# Shaping a minibinder against a bacterial DUF2853 protein

Our target is a bacterial protein of the DUF2853 family, or possibly one domain of it. The site is built mostly from helices, with a nonpolar patch and accessible backbone bordered by polar and charged side chains.

Here is the target: MSKRDDLIAKYADDLKNKCGMTPDMDLLTKVTIGCGPSIYNDDASTVAGSQASELETVKNNFLMKKLGLADGPQLMDGINSVIETYGKSERSKYRAVVYYMLTKHFGKESTYG

And here is our starting minibinder, 76 residues long: SNYTKEDVFNIVKMLLEKHGLDTPENLERIEIMKEAIPDALQQDFLAKMYKKATPEKAIKILKEAVEWYEEEEAEQ

Here is the predicted structure of the unmutated complex.
């Protein structure tokens, strides 16, 4: 079982147990692969929901560039909704989980084929 | 994105050159990583990670990236 498979299992667990979602394992796997080798890095694999610069990166580099969404207030509203669902007190939010939830929130599953 | 594949290559290559760590093996790893990056999202993540890295951390990131992309290719 690869290091990536172990992380995907942890992500599925967070979706189920912290976010109240039944994970679509095919989508979660594709979203995780799309994050790239940064998920092997402890600092780069998480999103600090309290840091505005982190959330701006999610908006610009993921929602706009990767998912192809037009800029507008709905992007930050969606990010804030996902952060709230994951739990404001959760200090370490996995980037792949946040990106999976945003993909579903904006209906952009087709990005991943 | 402000970063290209060539930007990622140059950032890590220059960091390693500055510290005498641009061995043939490491240069080959940089080429493998650069050729494998699929999109601007991963270009941006890697570039930002390398810009903050010490030489030792950069080599660790580079080895992990090669492992990642080789594992991805094997699963196709």
């Amino acid at each position: 079982m690869s290091k990536r498979d172990d992380l995907i299992a942890k992500y599925a667990d967070d979706l189920k147990n912290k976010c109240g979602m039944t994970p679509d394992m095919d989508l979660l796997t594709k979203v995780t692969i799309g994050c790239g080798p940064s998920i092997y890095n402890d600092d780069a694999s998480t999103v600090a929901g309290s840091q505005a610069s982190e959330l701006e990166t999610v908006k610009n580099n993921f929602l706009m560039k990767k998912l192809g969404l037009a800029d507008g207030p709905q992007l930050m509203d969606g990010i804030n909704s996902v952060i709230e669902t994951y739990g404001k007190s959760e200090r370490s939010k996995y980037r792949a989980v946040v990106y999976y939830m945003l993909t579903k929130h904006f209906g952009k599953e087709s990005t991943y084929g | 994105s402000n970063y290209t594949k060539e930007d990622v290559f140059n950032i890590v290559k220059m960091l390693l050159e500055k510290h005498g760590l641009d061995t043939p093996e490491n240069l080959e790893r940089i080429e493998i990583m650069k050729e494998a990056i699929p999109d601007a999202l991963q270009q941006d993540f890697l570039a930002k990670m390398y810009k903050k890295a010490t030489p030792e951390k950069a080599i660790k990131i580079l080895k992990e990236a090669v492992e990642w992309y080789e594992e991805e290719e094997a699963e196709q």

Every structure we discuss is a model, and every outcome is predicted from those models rather than measured.

The binder mainly uses two helices. From helix 3, Q42 hydrogen-bonds to the backbone of target I33 and G34, while F45 rests against target S38, R95 and Y99. From helix 4, W68 covers the patch around target P37. Salt bridges join binder D39 to target K66, and binder E75 to target R4.

We make each mutant from the current lead, the best design so far, and judge it against that lead.

## Q42->V

Q42->V scores far below the starting design. Glutamine hydrogen-bonds to the target backbone and lies against target C35 and G36; with valine, the model cannot place the binder reliably. Valine's short side chain has no hydrogen-bonding group, which probably explains the loss.

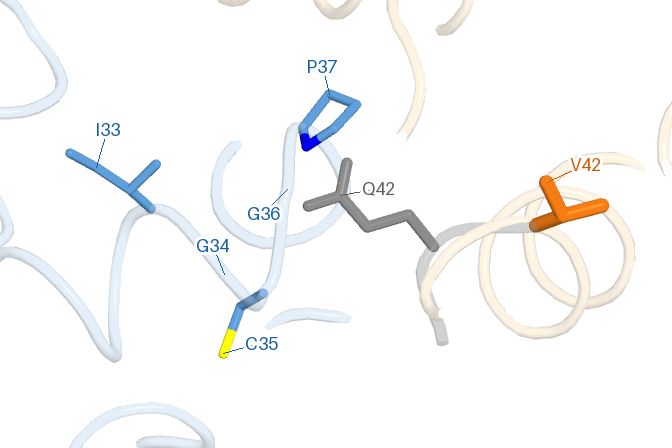
Q42->V laid onto the earlier pose, with the old side chain gray, the new one orange, and target I33 through P37 blue. In every panel, a dashed line is a polar contact in that particular model; the text follows the consensus of the predictions, so the two can differ.

## N2->S + D39->A + F45->M

The calculation strongly disfavors N2->S + D39->A + F45->M. No dependable complex emerges. Alanine cannot keep the salt bridge to target K66, and flexible methionine replaces the ring against target S38, R95 and Y99. Binder N2 only grazes target K65, but we cannot apportion the blame.

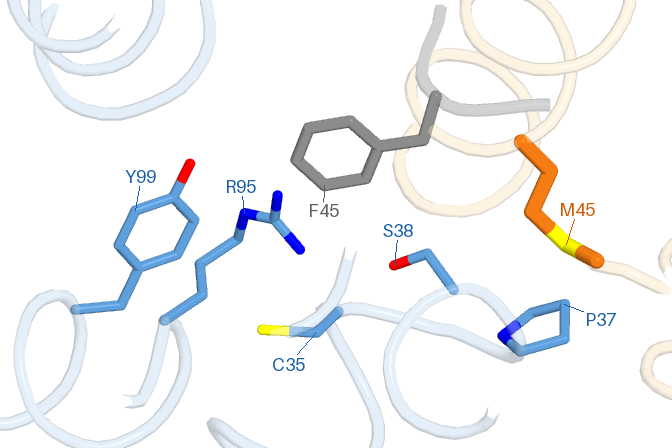
F45->M laid onto the earlier pose, near target S38, R95 and Y99.

## S1->D + Q42->V

S1->D + Q42->V is expected to hurt badly. Binder S1 has only a glancing contact with target K65, and the binding mode again becomes uncertain. Since valine alone is enough to cause that, we learn little about the aspartate.

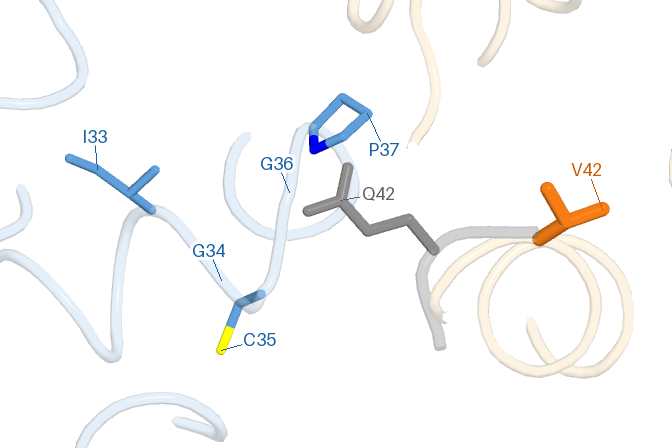
Q42->V beside target I33, G34, C35 and G36.

## R29->M + F45->L + E64->Q

R29->M + F45->L + E64->Q far outperforms the start in silico and becomes the current lead. Leucine at 45 keeps target S38 and R95 and trades Y99 for C35. Position 64 leans on target Y40 as before, while position 29, in helix 2, makes no lasting target contact either way.

Nearby, binder L41 moves from target N61 to F62, and binder Q42 and D44 settle against target G34 and N61, respectively. The smaller leucine may let helix 3 seat better, though the credit belongs to the three substitutions together.

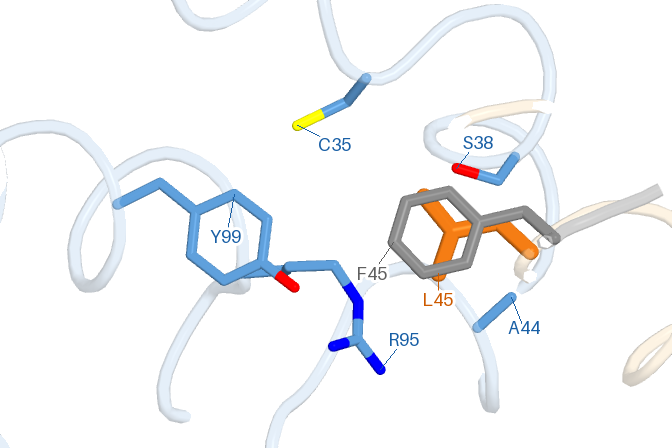
F45->L among target C35, S38, R95 and Y99.

## L41->R

With L41->R, the design is much less likely to bind, by the model. This helix 3 leucine nestles against the rings of target F62 and Y99, and the arginine mutant finds no convincing placement. A long, positive side chain plausibly fits poorly there, especially with target K66 and R95 nearby.

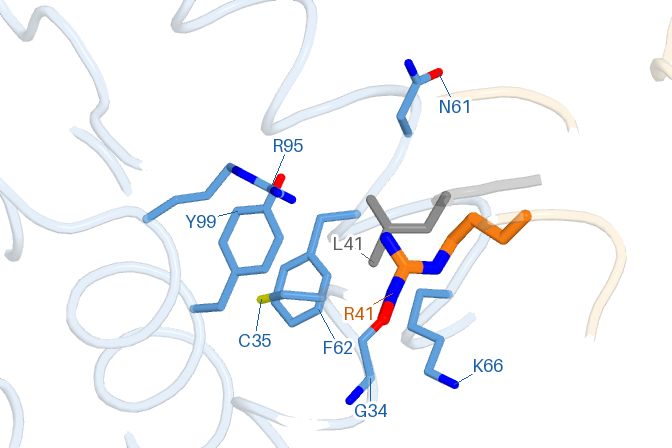
L41->R with target F62, K66, R95 and Y99.

## S1->M + L45->I

S1->M + L45->I scores far below the current lead. Isoleucine keeps target R95 but loses C35 and S38, and a backbone hydrogen bond from binder Q42 moves from target G34 to C35. Position 1 gives up only a faint touch on target N61. Isoleucine's branching close to the backbone is the likelier problem, although it is not tested alone.

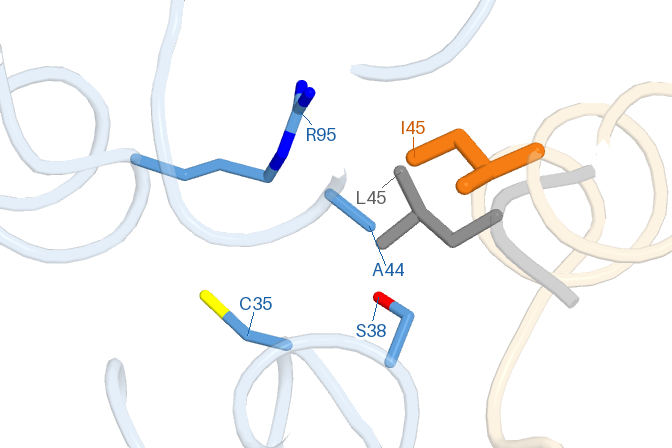
L45->I facing target C35, S38, A44 and R95.

## K52->M + E72->N + E75->K

K52->M + E72->N + E75->K underperforms severely in silico. In the lead, binder K52 and E72 merely brush target D43 and I33, whereas binder E75 pairs with target R4. Lysine at 75 would turn that attraction into repulsion, but the mutant complex is too uncertain to confirm this explanation.

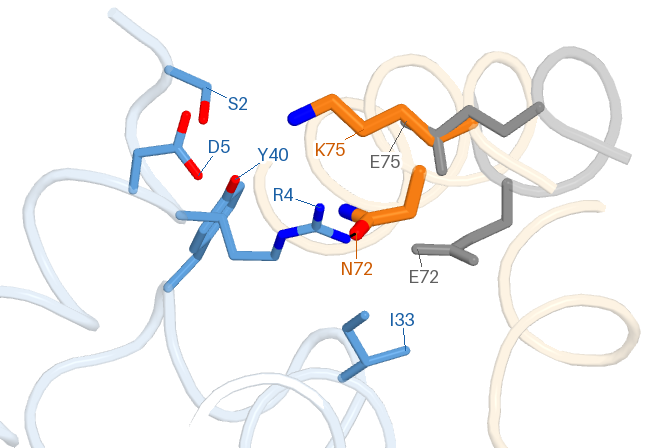
E75->K and E72->N near target R4, I33 and Y40.

## E72->L

E72->L is expected to help greatly, and we carry it forward. Where glutamate hardly reaches target I33, leucine packs against it, and binder L41 also regains target N61. This single substitution suggests that the end of helix 4 benefits from covering a nonpolar neighbor with hydrocarbon instead of offering it a charge.

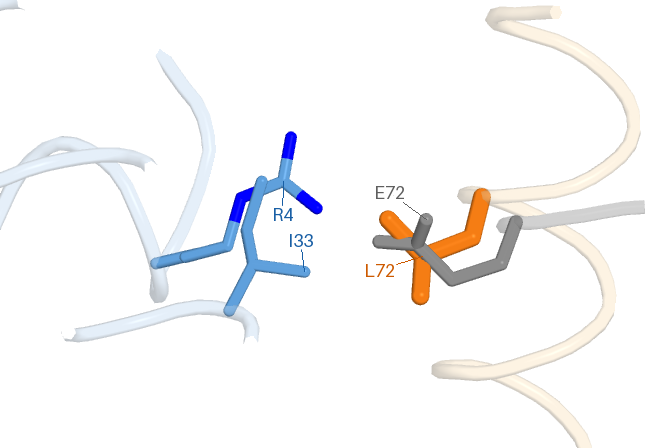
E72->L next to target I33 and R4.

## L45->D

L45->D is heavily disfavored by the calculation. Aspartate forms a salt bridge with target R95, replacing leucine's packing against target S38 and R95. Binder L46 gains target P37, but binder L41 loses target Y99 and binder Q42 no longer packs against target G34. Apparently the new ion pair cannot repay the lost packing and the cost of taking a charge out of water.

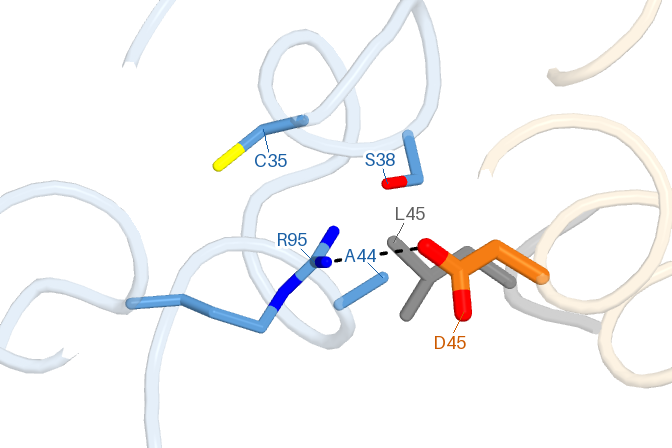
L45->D with target C35, S38, A44 and R95.

## L41->V + D44->P + K48->E

By the model, L41->V + D44->P + K48->E makes binding far less likely. Valine leaves target N61 and Y99 for K66, and positions 44 and 48 lose their hydrogen bonds to target N61 and T57. Binder Q42 also loses its bond to target I33. New hydrogen bonds from binder Q64 to target Y40 and N41 seem insufficient to offset this disturbance of helix 3.

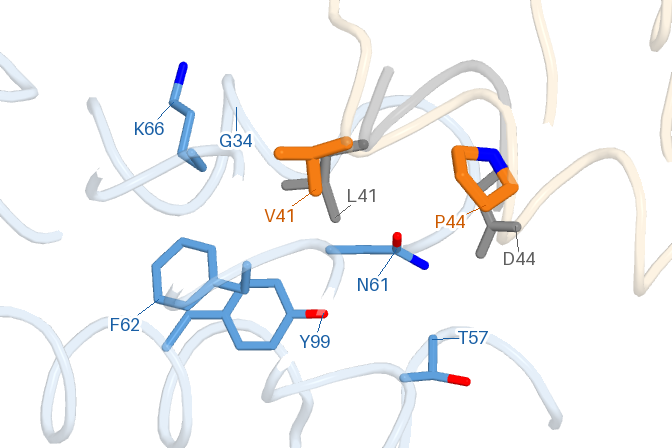
L41->V and D44->P near target N61, K66 and Y99.

## L41->D + K51->E + W68->F

L41->D + K51->E + W68->F underperforms in silico by a wide margin. Aspartate keeps leucine's neighbors and adds a hydrogen bond to target Y99. Phenylalanine retains the tryptophan's contacts except target R4, and position 51 stays off the interface.

Binder Q64 and E71 gain hydrogen bonds to target Y40, but binder Q42 exchanges its bonds to target I33 and G34 for one to C35. That rearrangement, or the charge at 41, could be responsible.

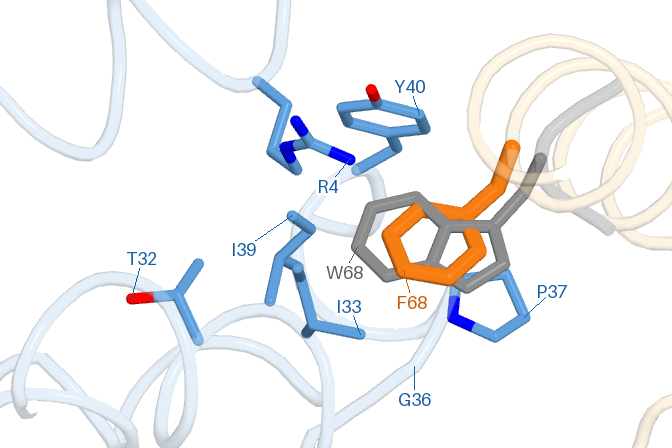
W68->F over target I33, G36, P37, I39 and Y40.

## D39->N + D44->N + L46->P

D39->N + D44->N + L46->P scores far below the current lead. The binder shifts, losing the salt bridge to target K66 and hydrogen bonds to target N61 and I33, while binder L41 leaves its partners. Binder Q64 gains bonds to target Y40 and N41. Proline may distort helix 3, but we cannot separate that from the removal of both charges.

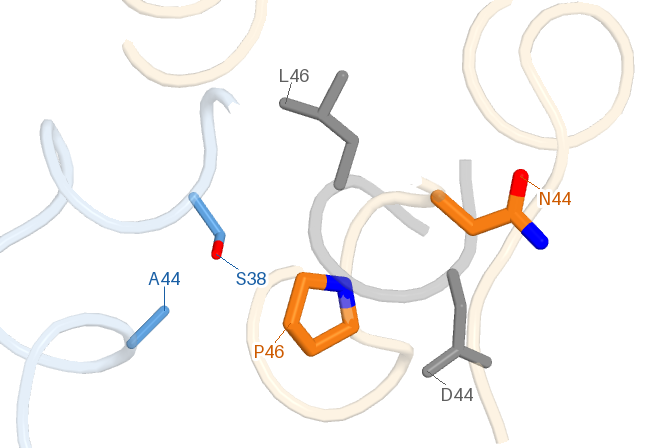
D44->N and L46->P near target S38 and A44, with the old binder laid onto the new pose.

## Q43->F

Q43->F is expected to hurt, though less drastically. Neither side chain holds a contact with the target from this helix 3 position. Elsewhere, salt bridges to target K65 and E54 appear, while binder L41 loses target N61 and binder L45 loses target S38. These mixed changes offer no clear explanation.

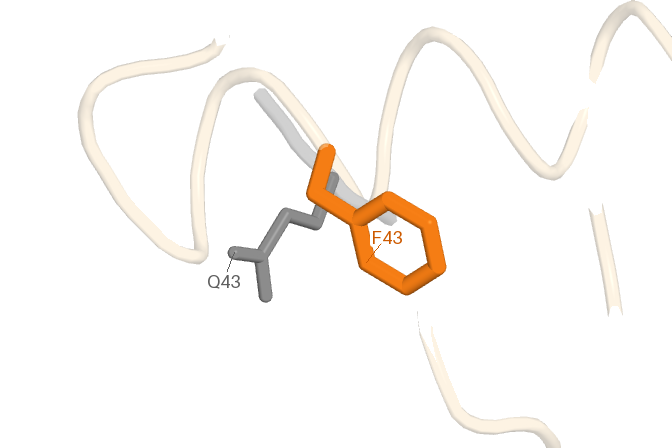
Q43->F, with no target residue close enough to be drawn.

## S1->H + E75->D

The calculation strongly disfavors S1->H + E75->D. The shorter aspartate still forms the salt bridge with target R4, and position 1 loses only its light touch on target N61. The contacts do not account for so large a drop.

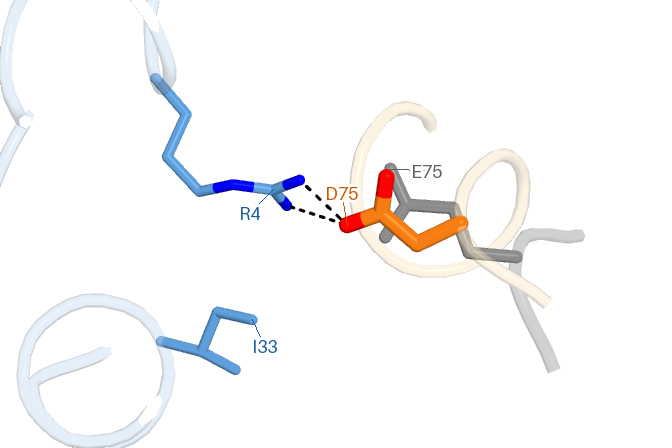
E75->D alongside target R4 and I33.

## M49->H + A65->M + W68->Y

M49->H + A65->M + W68->Y is much less likely to bind, by the model. In the lead, binder M49 lies against target S38, N41 and A44, while binder A65 and W68 meet target P37. The mutant has no trustworthy docked arrangement. Crowding at 65 and added polarity at 49 or 68 are all possible causes.

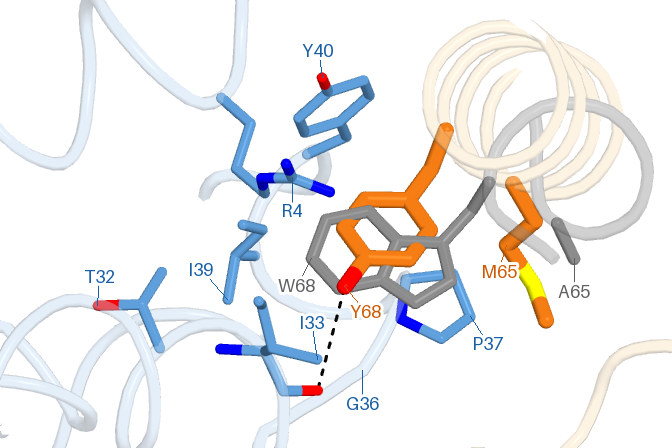
W68->Y and A65->M around target G36, P37 and Y40.

## T4->S + W68->F

T4->S + W68->F scores above the current lead and replaces it. Phenylalanine gives up target R4 but still covers target I33, G36, P37, I39 and Y40, and binder L46 now rests on target P37. Loop position 4 has no persistent target contact before or after, so the smaller ring is the likelier contributor, though it is not isolated. This also suggests that the earlier mutant containing W68->F suffers from its accompanying substitutions.

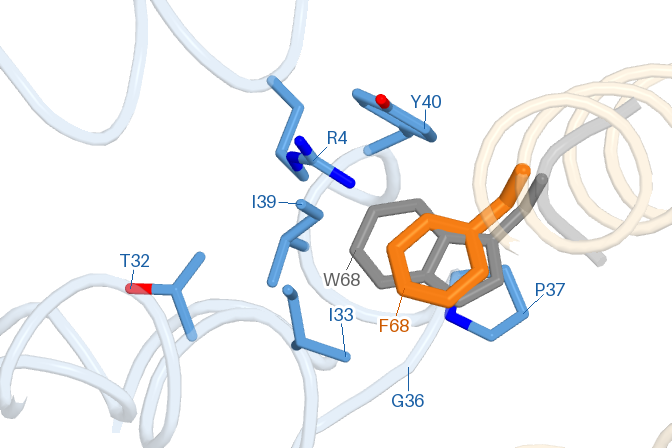
W68->F with target R4, I33, P37 and Y40.

## What this target wants

The best design overall carries T4->S + R29->M + F45->L + E64->Q + W68->F + E72->L. It far outperforms the start in silico, and its interface is predicted with confidence.

Here is its sequence: SNYSKEDVFNIVKMLLEKHGLDTPENLEMIEIMKEAIPDALQQDLLAKMYKKATPEKAIKILKQAVEFYEELEAEQ

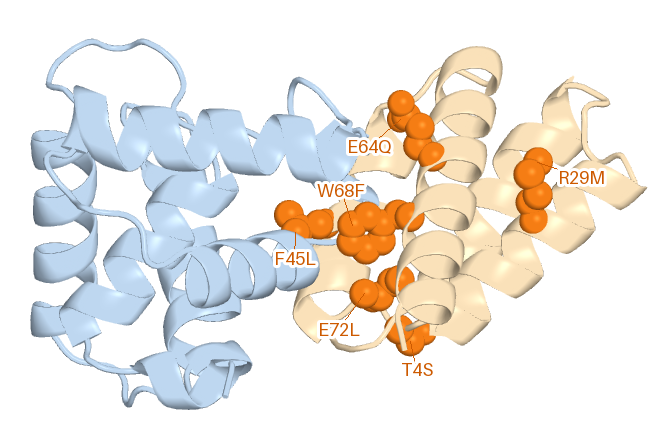
The whole final complex, with the target pale blue, the binder pale orange, and side chains that differ from the start as orange spheres.

On binder helix 3, the predictions favor glutamine at 42, hydrogen-bonded to the backbone of target I33 and G34. They favor nonpolar packing around it: leucine at 41 against target N61, F62 and Y99, and leucine at 45 against target C35, S38 and R95. Binder L46 and M49 extend that surface.

On helix 4, they favor an aromatic ring at 68 over the patch around target P37, with phenylalanine in the best design, and leucine at 72 against target I33. Binder A65 and Y69 flank the same target proline. At the edges, the best design keeps binder D39, D44 and E75 paired with target K66, N61 and R4, respectively, although none is tested alone.

The predictions argue against valine at 42, arginine at 41, aspartate at 45 and phenylalanine at 43. Combined mutants also counsel caution with isoleucine at 45, prolines in helix 3 and changes to E75. Above all, they favor preserving the hydrogen bonds to the target backbone and surrounding them with well-fitted nonpolar side chains, even where a new salt bridge is on offer.